The target was a DUF1353 domain-containing protein.

Target sequence: MTIVGSFDNDVGIIYDEALSKAKDKDLWHTDDTFTFFIGEVIDQKYVTVPKGFITDGATVPRLLWGIFPPWGVYGQAAVMHDYLCTTLALTRNGDNPVLRISQDEVDLIFEKAMKVLGTPWWKRKIMYWAVHLYHSL

Starting binder sequence: MTLNLRVRLTPDGPYIEEASASGPPRSGAARRFLRFARFVLRGSREARRRNLRELLRLFRAARRAQ

Predicted starting complex, target first:
């Protein structure tokens, strides 16, 4: 088995004051493009989050912030997750390069990305279930 | 007040790369500062300590501009 998941580079976020004022919430945009690679080398899939992607981070109910902050060590995974929630798609090489995925699959990819970033297993499972339940509501 | 905020997202948590404010304080500046503080005081103990130092520098700079 080959490496299942990896990021190609880190990412920064820049506070977007104009858009935050217009939408009356804190919004950020990515300062660079980054890619998360998934799967075996032969059948590798990936998602590329573009520079300038607007995000507010992972959505976690405020009551859980004491235990599960929205932007912990999994911050880059949360940005990727926000993007995947809007596209519901991965890219793959070949004749049919767009691979459509379900919200459930997006949430599982989020857990995988958190594992790659070194998030402890108990935090990953609890965060996955929090996000999954949020999307089911 | 215009906020110039840039944060690097690392496995240790967010790190402030740039934080500055320009212009006079406007309505809601304290709330935005507190929300930003809550956002960046996360991650490892080392990351939180570094970001706290940067927040204090931003706060002191804002006081002097008044």

All structures were generated by a model, and all effects on binding were predicted from them rather than measured.

Round 1 introduced L5F/P11R, and the binder was predicted to bind less avidly than the starting design, which remained the current lead. In the binder's first strand, Phe5 kept leucine's backbone hydrogen bond to target Tyr15 and its packing against Tyr15 and Trp28. In the following loop, Arg11 added a hydrogen bond to the backbone of target Val116. These contacts did not explain the decline.

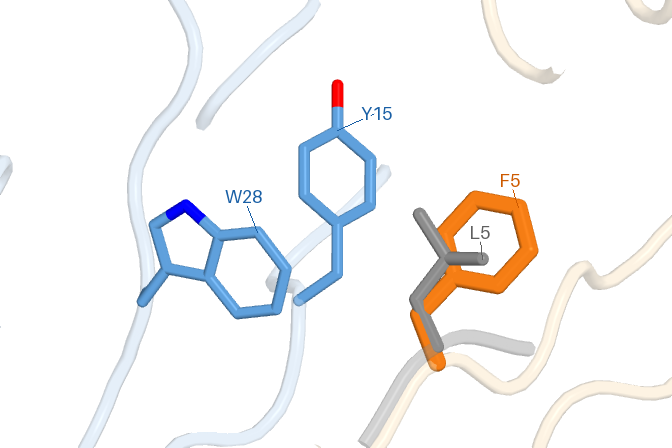
L5F beside target Tyr15 and Trp28, with the old side chain in gray, the new one in orange and target residues in blue. Here and below, any dashes link polar atoms that lie close in one sampled model; the discussion ignores those that don't recur across predictions.

Following L5F/V7I in round 2, the modelled binding was weaker, and the pair was discarded. Binder Ile7, like valine, paired with the backbone of target Ile13 and rested against Trp28, while Phe5 lost its packing on target Tyr15. Two setbacks sharing L5F suggested that a rigid ring fitted less well than leucine, although that mutation was not tested alone.

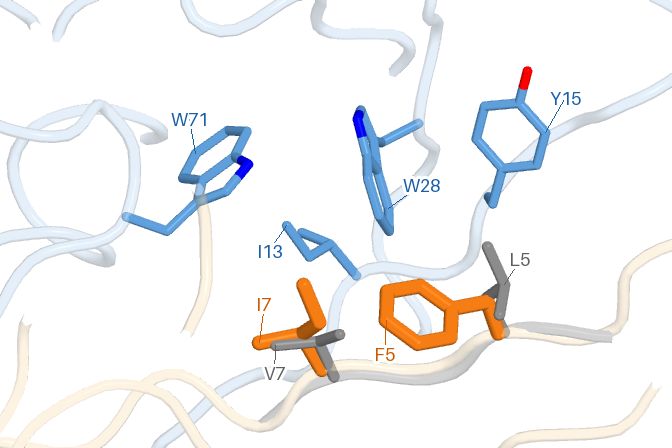
L5F/V7I with target Ile13, Tyr15, Trp28 and Trp71.

The F39S/R42G variant of round 3 was expected to bind about as tightly as the current lead, which was retained. In the binder's first helix, Phe39 had lain against target Ile13, Trp28 and Trp71, and Arg42 against Pro69. Their small replacements only grazed the surface. New packing by binder Val7 and Pro14 may have compensated.

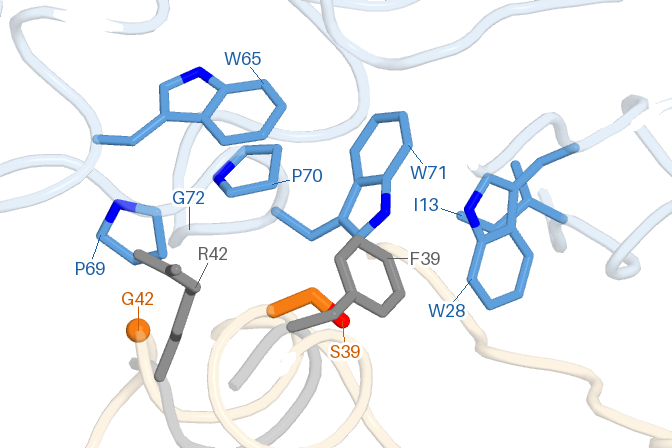
F39S/R42G with target residues including Ile13, Trp28, Pro69 and Trp71.

Round 4's R8F/R35H variant was one to drop, with far worse predicted binding. Binder Arg8 had formed salt bridges with target Asp10 and Asp31, which uncharged phenylalanine could not replace. His35 made a hydrogen bond to target Asp26 where arginine had made a salt bridge. Lost charge pairing was a likely cause, but the two effects could not be separated.

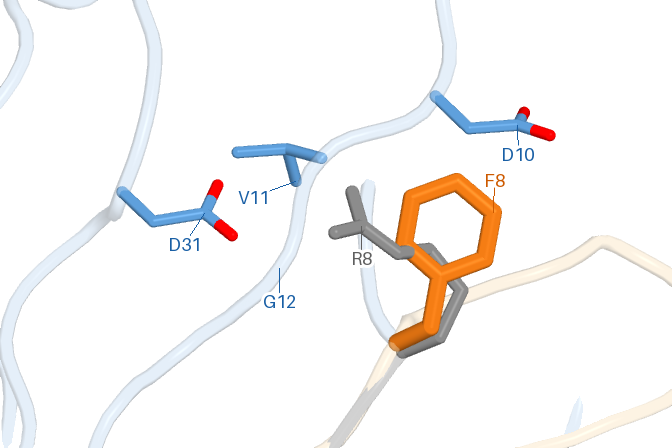
R8F with target Asp10, Val11, Gly12 and Asp31.

In round 5, the binder with R53H was predicted to bind about as avidly as the current lead, and the mutation was not kept. Neither arginine nor histidine made lasting contact with the target from this position in the second helix.

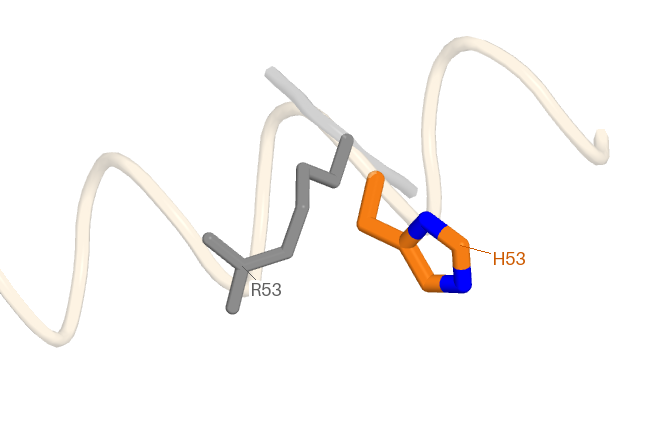
R53H, with no target residue near enough to be drawn.

Following F36L in round 6, the binder was computed to bind more strongly and became the current lead. Phe36, in its first helix, had leaned on target Trp28, whereas leucine made no persistent contact. Elsewhere, binder Val7, Thr10 and Pro14 gained packing against target Ile13, Asp10 and Trp71, respectively, while other contacts disappeared, including the salt bridge from Arg35 to target Asp26. The benefit therefore seemed indirect, perhaps because a smaller side chain let the binder settle differently.

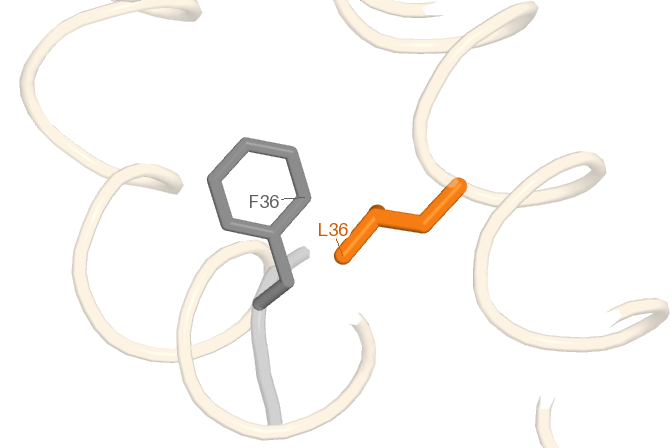
F36L, with the old binder overlaid on the new pose and no target residue near enough to be drawn.

Round 7 combined T2V/V7I/R53H/R63L, giving a variant expected to bind more tightly, and all four mutations were carried forward. Binder Ile7 kept valine's contacts and also reached target Trp71, extending a nonpolar patch. His53 now met target Pro69 and hydrogen-bonded to the backbone of Pro70. Leu63 stayed against target Tyr15 but gave up arginine's polar bonds to Tyr15 and Asp26. Val2 largely withdrew from target Glu17, which gained hydrogen bonds with binder Leu3 and Gln66. No single mutation could be credited.

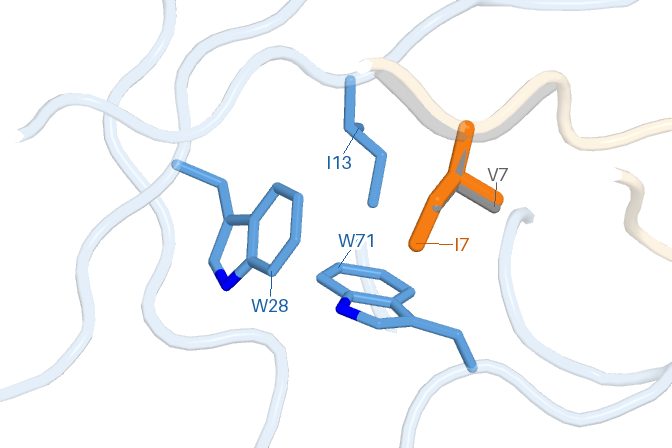
V7I with target Ile13, Trp28 and Trp71.

The R8H variant of round 8 was dropped, as it was predicted to bind worse. Binder His8 still touched target Asp10 and Val11, but lost the contact with Gly12 and the salt bridges to Asp10 and Asp31. Shorter and mostly neutral, histidine probably lacked the reach and charge that these aspartates called for.

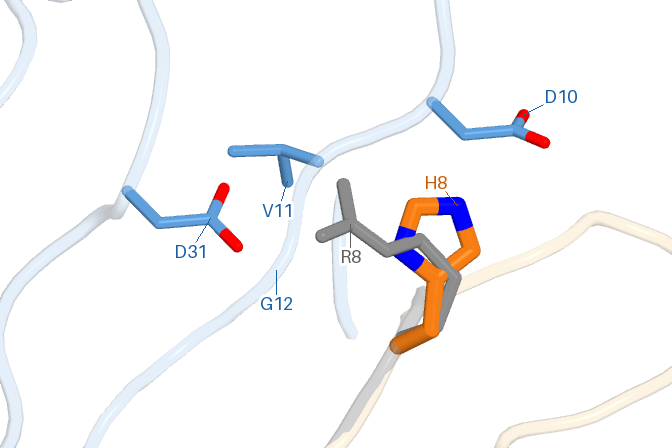
R8H with target Asp10, Val11, Gly12 and Asp31.

With L9S/H53V in round 9, the binder was predicted to bind far less avidly, so the current lead stood. Leu9, in the first strand, had nestled among target Val11, Ile13, Trp71, Gly75 and Gln76, a largely nonpolar site that small, polar serine would presumably fill poorly. Valine could not reproduce His53's hydrogen bond to target Pro70. The variant could not be placed reliably, leaving its contacts unknown.

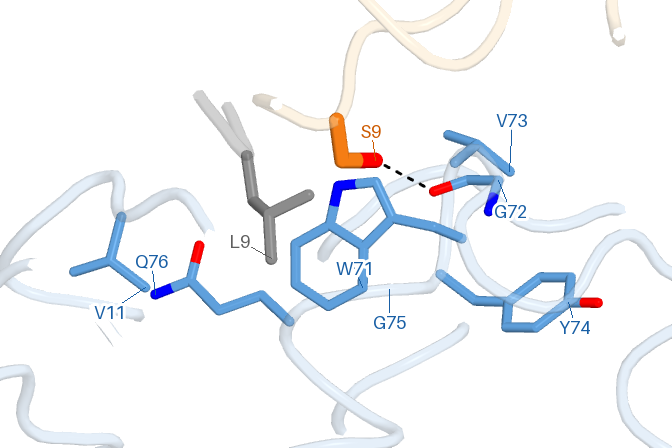
L9S with target Val11 and the stretch from Trp71 to Gln76.

Following P11N/R60Y in round 10, predicted binding was stronger, and this variant became the current lead. In the second helix, Tyr60 exchanged arginine's salt bridge with target Asp26 for packing on that residue and a hydrogen bond to Trp28. Binder Leu56 also gained contact with target Pro70, while Asn11 only brushed target Leu117, where proline had rested. Tyrosine's combination of ring and hydroxyl plausibly helped, though its effect was not isolated.

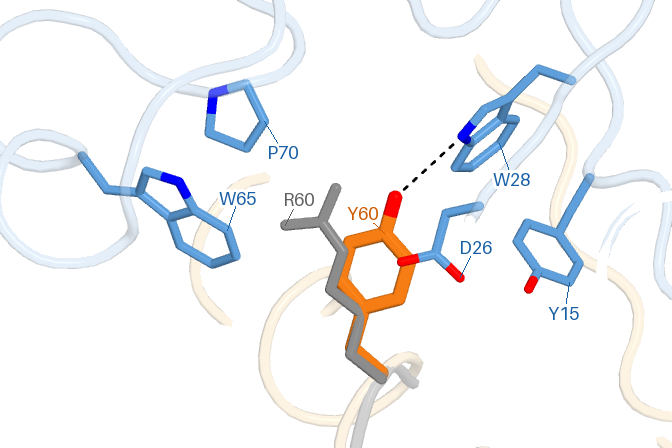
R60Y with target Tyr15, Asp26, Trp28, Trp65 and Pro70.

Round 11's I7E/L56F/F59N/L63Y variant was expected to bind far more weakly and was set aside. No dependable binding arrangement emerged. Binder Glu7 would have brought a charge among target Ile13, Trp28 and Trp71. The other mutations may have disturbed the second helix, where Leu56 had covered target Trp28 and Pro70, and Phe59 and Leu63 had met target Tyr15.

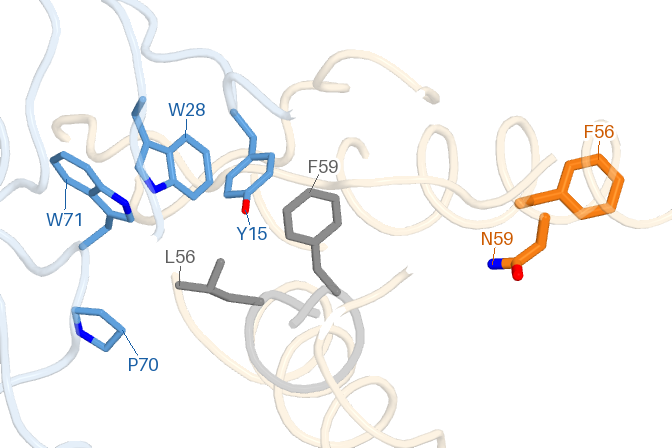
L56F/F59N with target Tyr15, Trp28, Pro70 and Trp71, the variant overlaid on the earlier pose.

The I7Y/T10K/R57Y/Y60M variant of round 12 was another to drop, with far worse computed binding. Its position on the target was uncertain, so any explanation was tentative. Tyrosine may have been too bulky for the site of binder Ile7, and methionine lacked Tyr60's ring and hydroxyl. Of the other replaced residues, Thr10 had touched target Asp10, while Arg57 had no regular partner on the target.

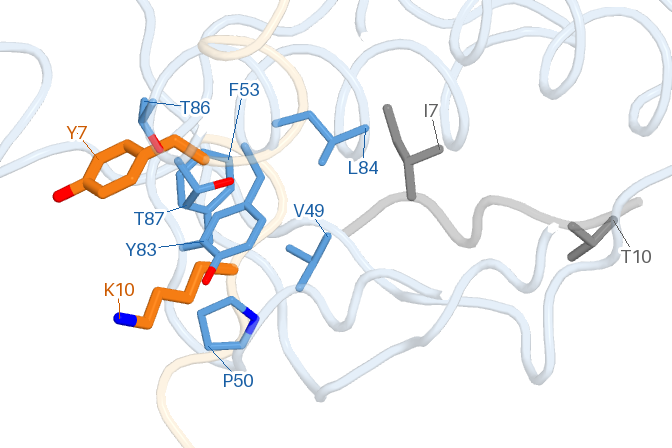
I7Y/T10K with target residues including Val49, Phe53, Tyr83 and Leu84, the variant overlaid on the earlier pose.

In round 13, the binder with R8N/P14I was predicted to bind far less avidly and was rejected. Neutral Asn8 lost the salt bridges to target Asp10 and Asp31. In the second strand, Ile14 gained contact with target Trp71, but binder Ile7 lost its own. Removing Arg8 probably contributed, as in round 8, and replacing proline may have added to the cost.

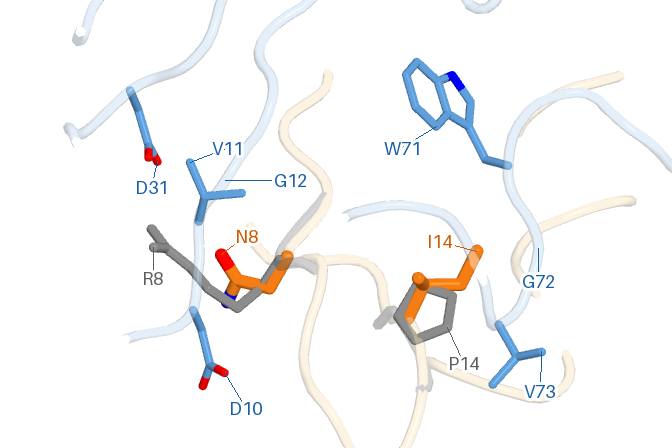
R8N/P14I with target residues including Asp10, Asp31, Trp71 and Gly72.

Following L9S/H53S in round 14, modelled binding was far weaker, and the current lead was unchanged. Binder Ser9 kept the backbone hydrogen bond to target Val11 but packed only against Gln76, and Ser53 scarcely reached target Pro69. Backbone pairing apparently could not substitute for side-chain packing, although both tests of L9S also removed His53.

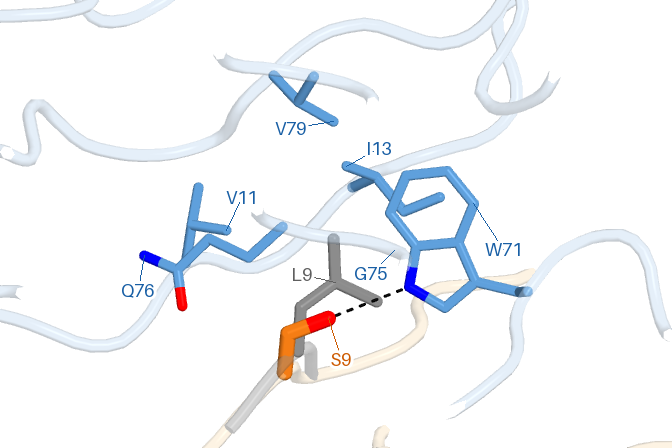
L9S with target Val11, Ile13, Trp71, Gly75, Gln76 and Val79.

The L3W/R8H variant of round 15 was expected to bind more weakly than the current lead and was not kept. Binder Trp3 preserved the backbone hydrogen bond to target Glu17 and added packing there. This apparently did not offset His8's loss of the salt bridges to target Asp10 and Asp31.

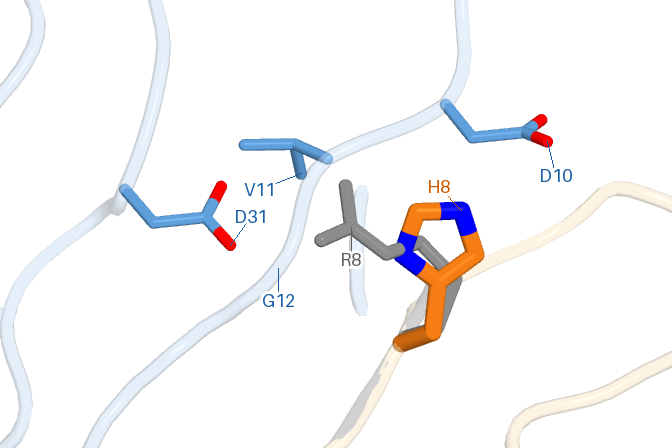
R8H beside target Asp10, Val11, Gly12 and Asp31.

Round 16's P14F/Y60F variant was dropped for far worse predicted binding. Binder Phe14 lay against target Trp71 instead of Gly72, and Phe60, lacking the hydroxyl, no longer engaged target Asp26 or Trp28. The binder shifted, with Ile7, Arg8 and His53 each losing packing. Either the added bulk or the missing hydrogen bond could have displaced it.

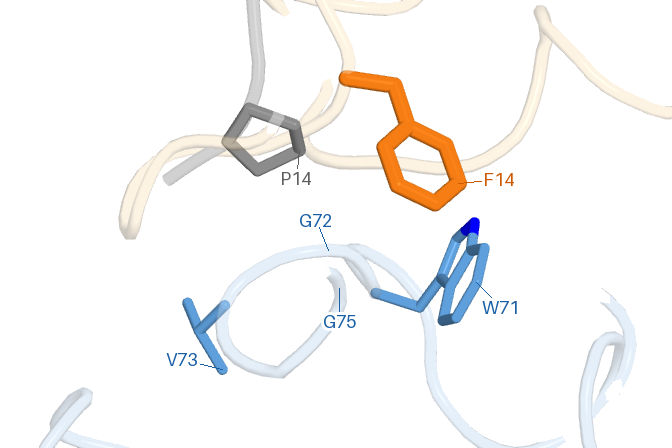
P14F with target Trp71, Gly72, Val73 and Gly75.

The best design came from round 10. It carried T2V/V7I/P11N/F36L/R53H/R60Y/R63L and was predicted to bind far better than the start, through a confidently modelled interface.

Final binder sequence: MVLNLRIRLTNDGPYIEEASASGPPRSGAARRFLRLARFVLRGSREARRRNLHELLRLFYAALRAQ

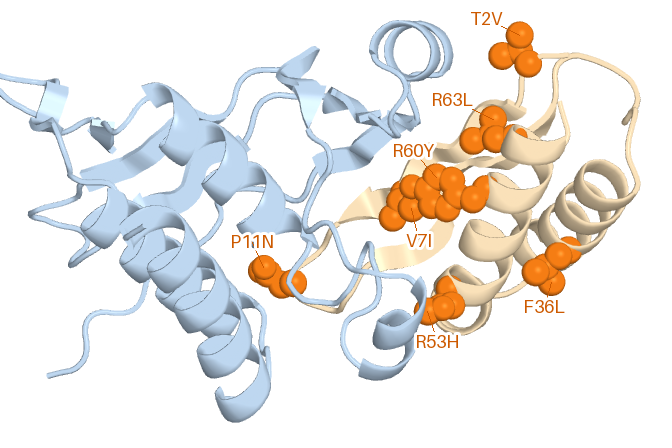
The final complex, with the target in pale blue, the binder in pale orange and side chains that differ from the start as orange spheres.

The predictions favored a binder strand whose positions 5, 7 and 9 paired with the backbone of target Tyr15, Ile13 and Val11. Medium-sized aliphatic side chains (Leu5, Ile7 and Leu9) suited the surface around target Ile13, Trp28 and Trp71. Binder Arg6 and Arg8 supplied charge for the target's aspartates, with Arg8 supported by a single mutation. Leucine was preferred to phenylalanine at binder position 36, despite making no lasting contact. Along the second helix, the favored design placed His53 and Leu56 against target Pro69 and Pro70, hydrophobic Phe59 and Leu63 against target Tyr15, and hydrogen-bonding Tyr60 beside target Trp28.

The predictions argued most directly against replacing binder Arg8 with a shorter, largely uncharged residue. On the less certain evidence of combined mutations, they also disfavored phenylalanine at binder position 5, glutamate or tyrosine at 7, serine at 9, bulky replacements for Pro14 and the loss of Tyr60.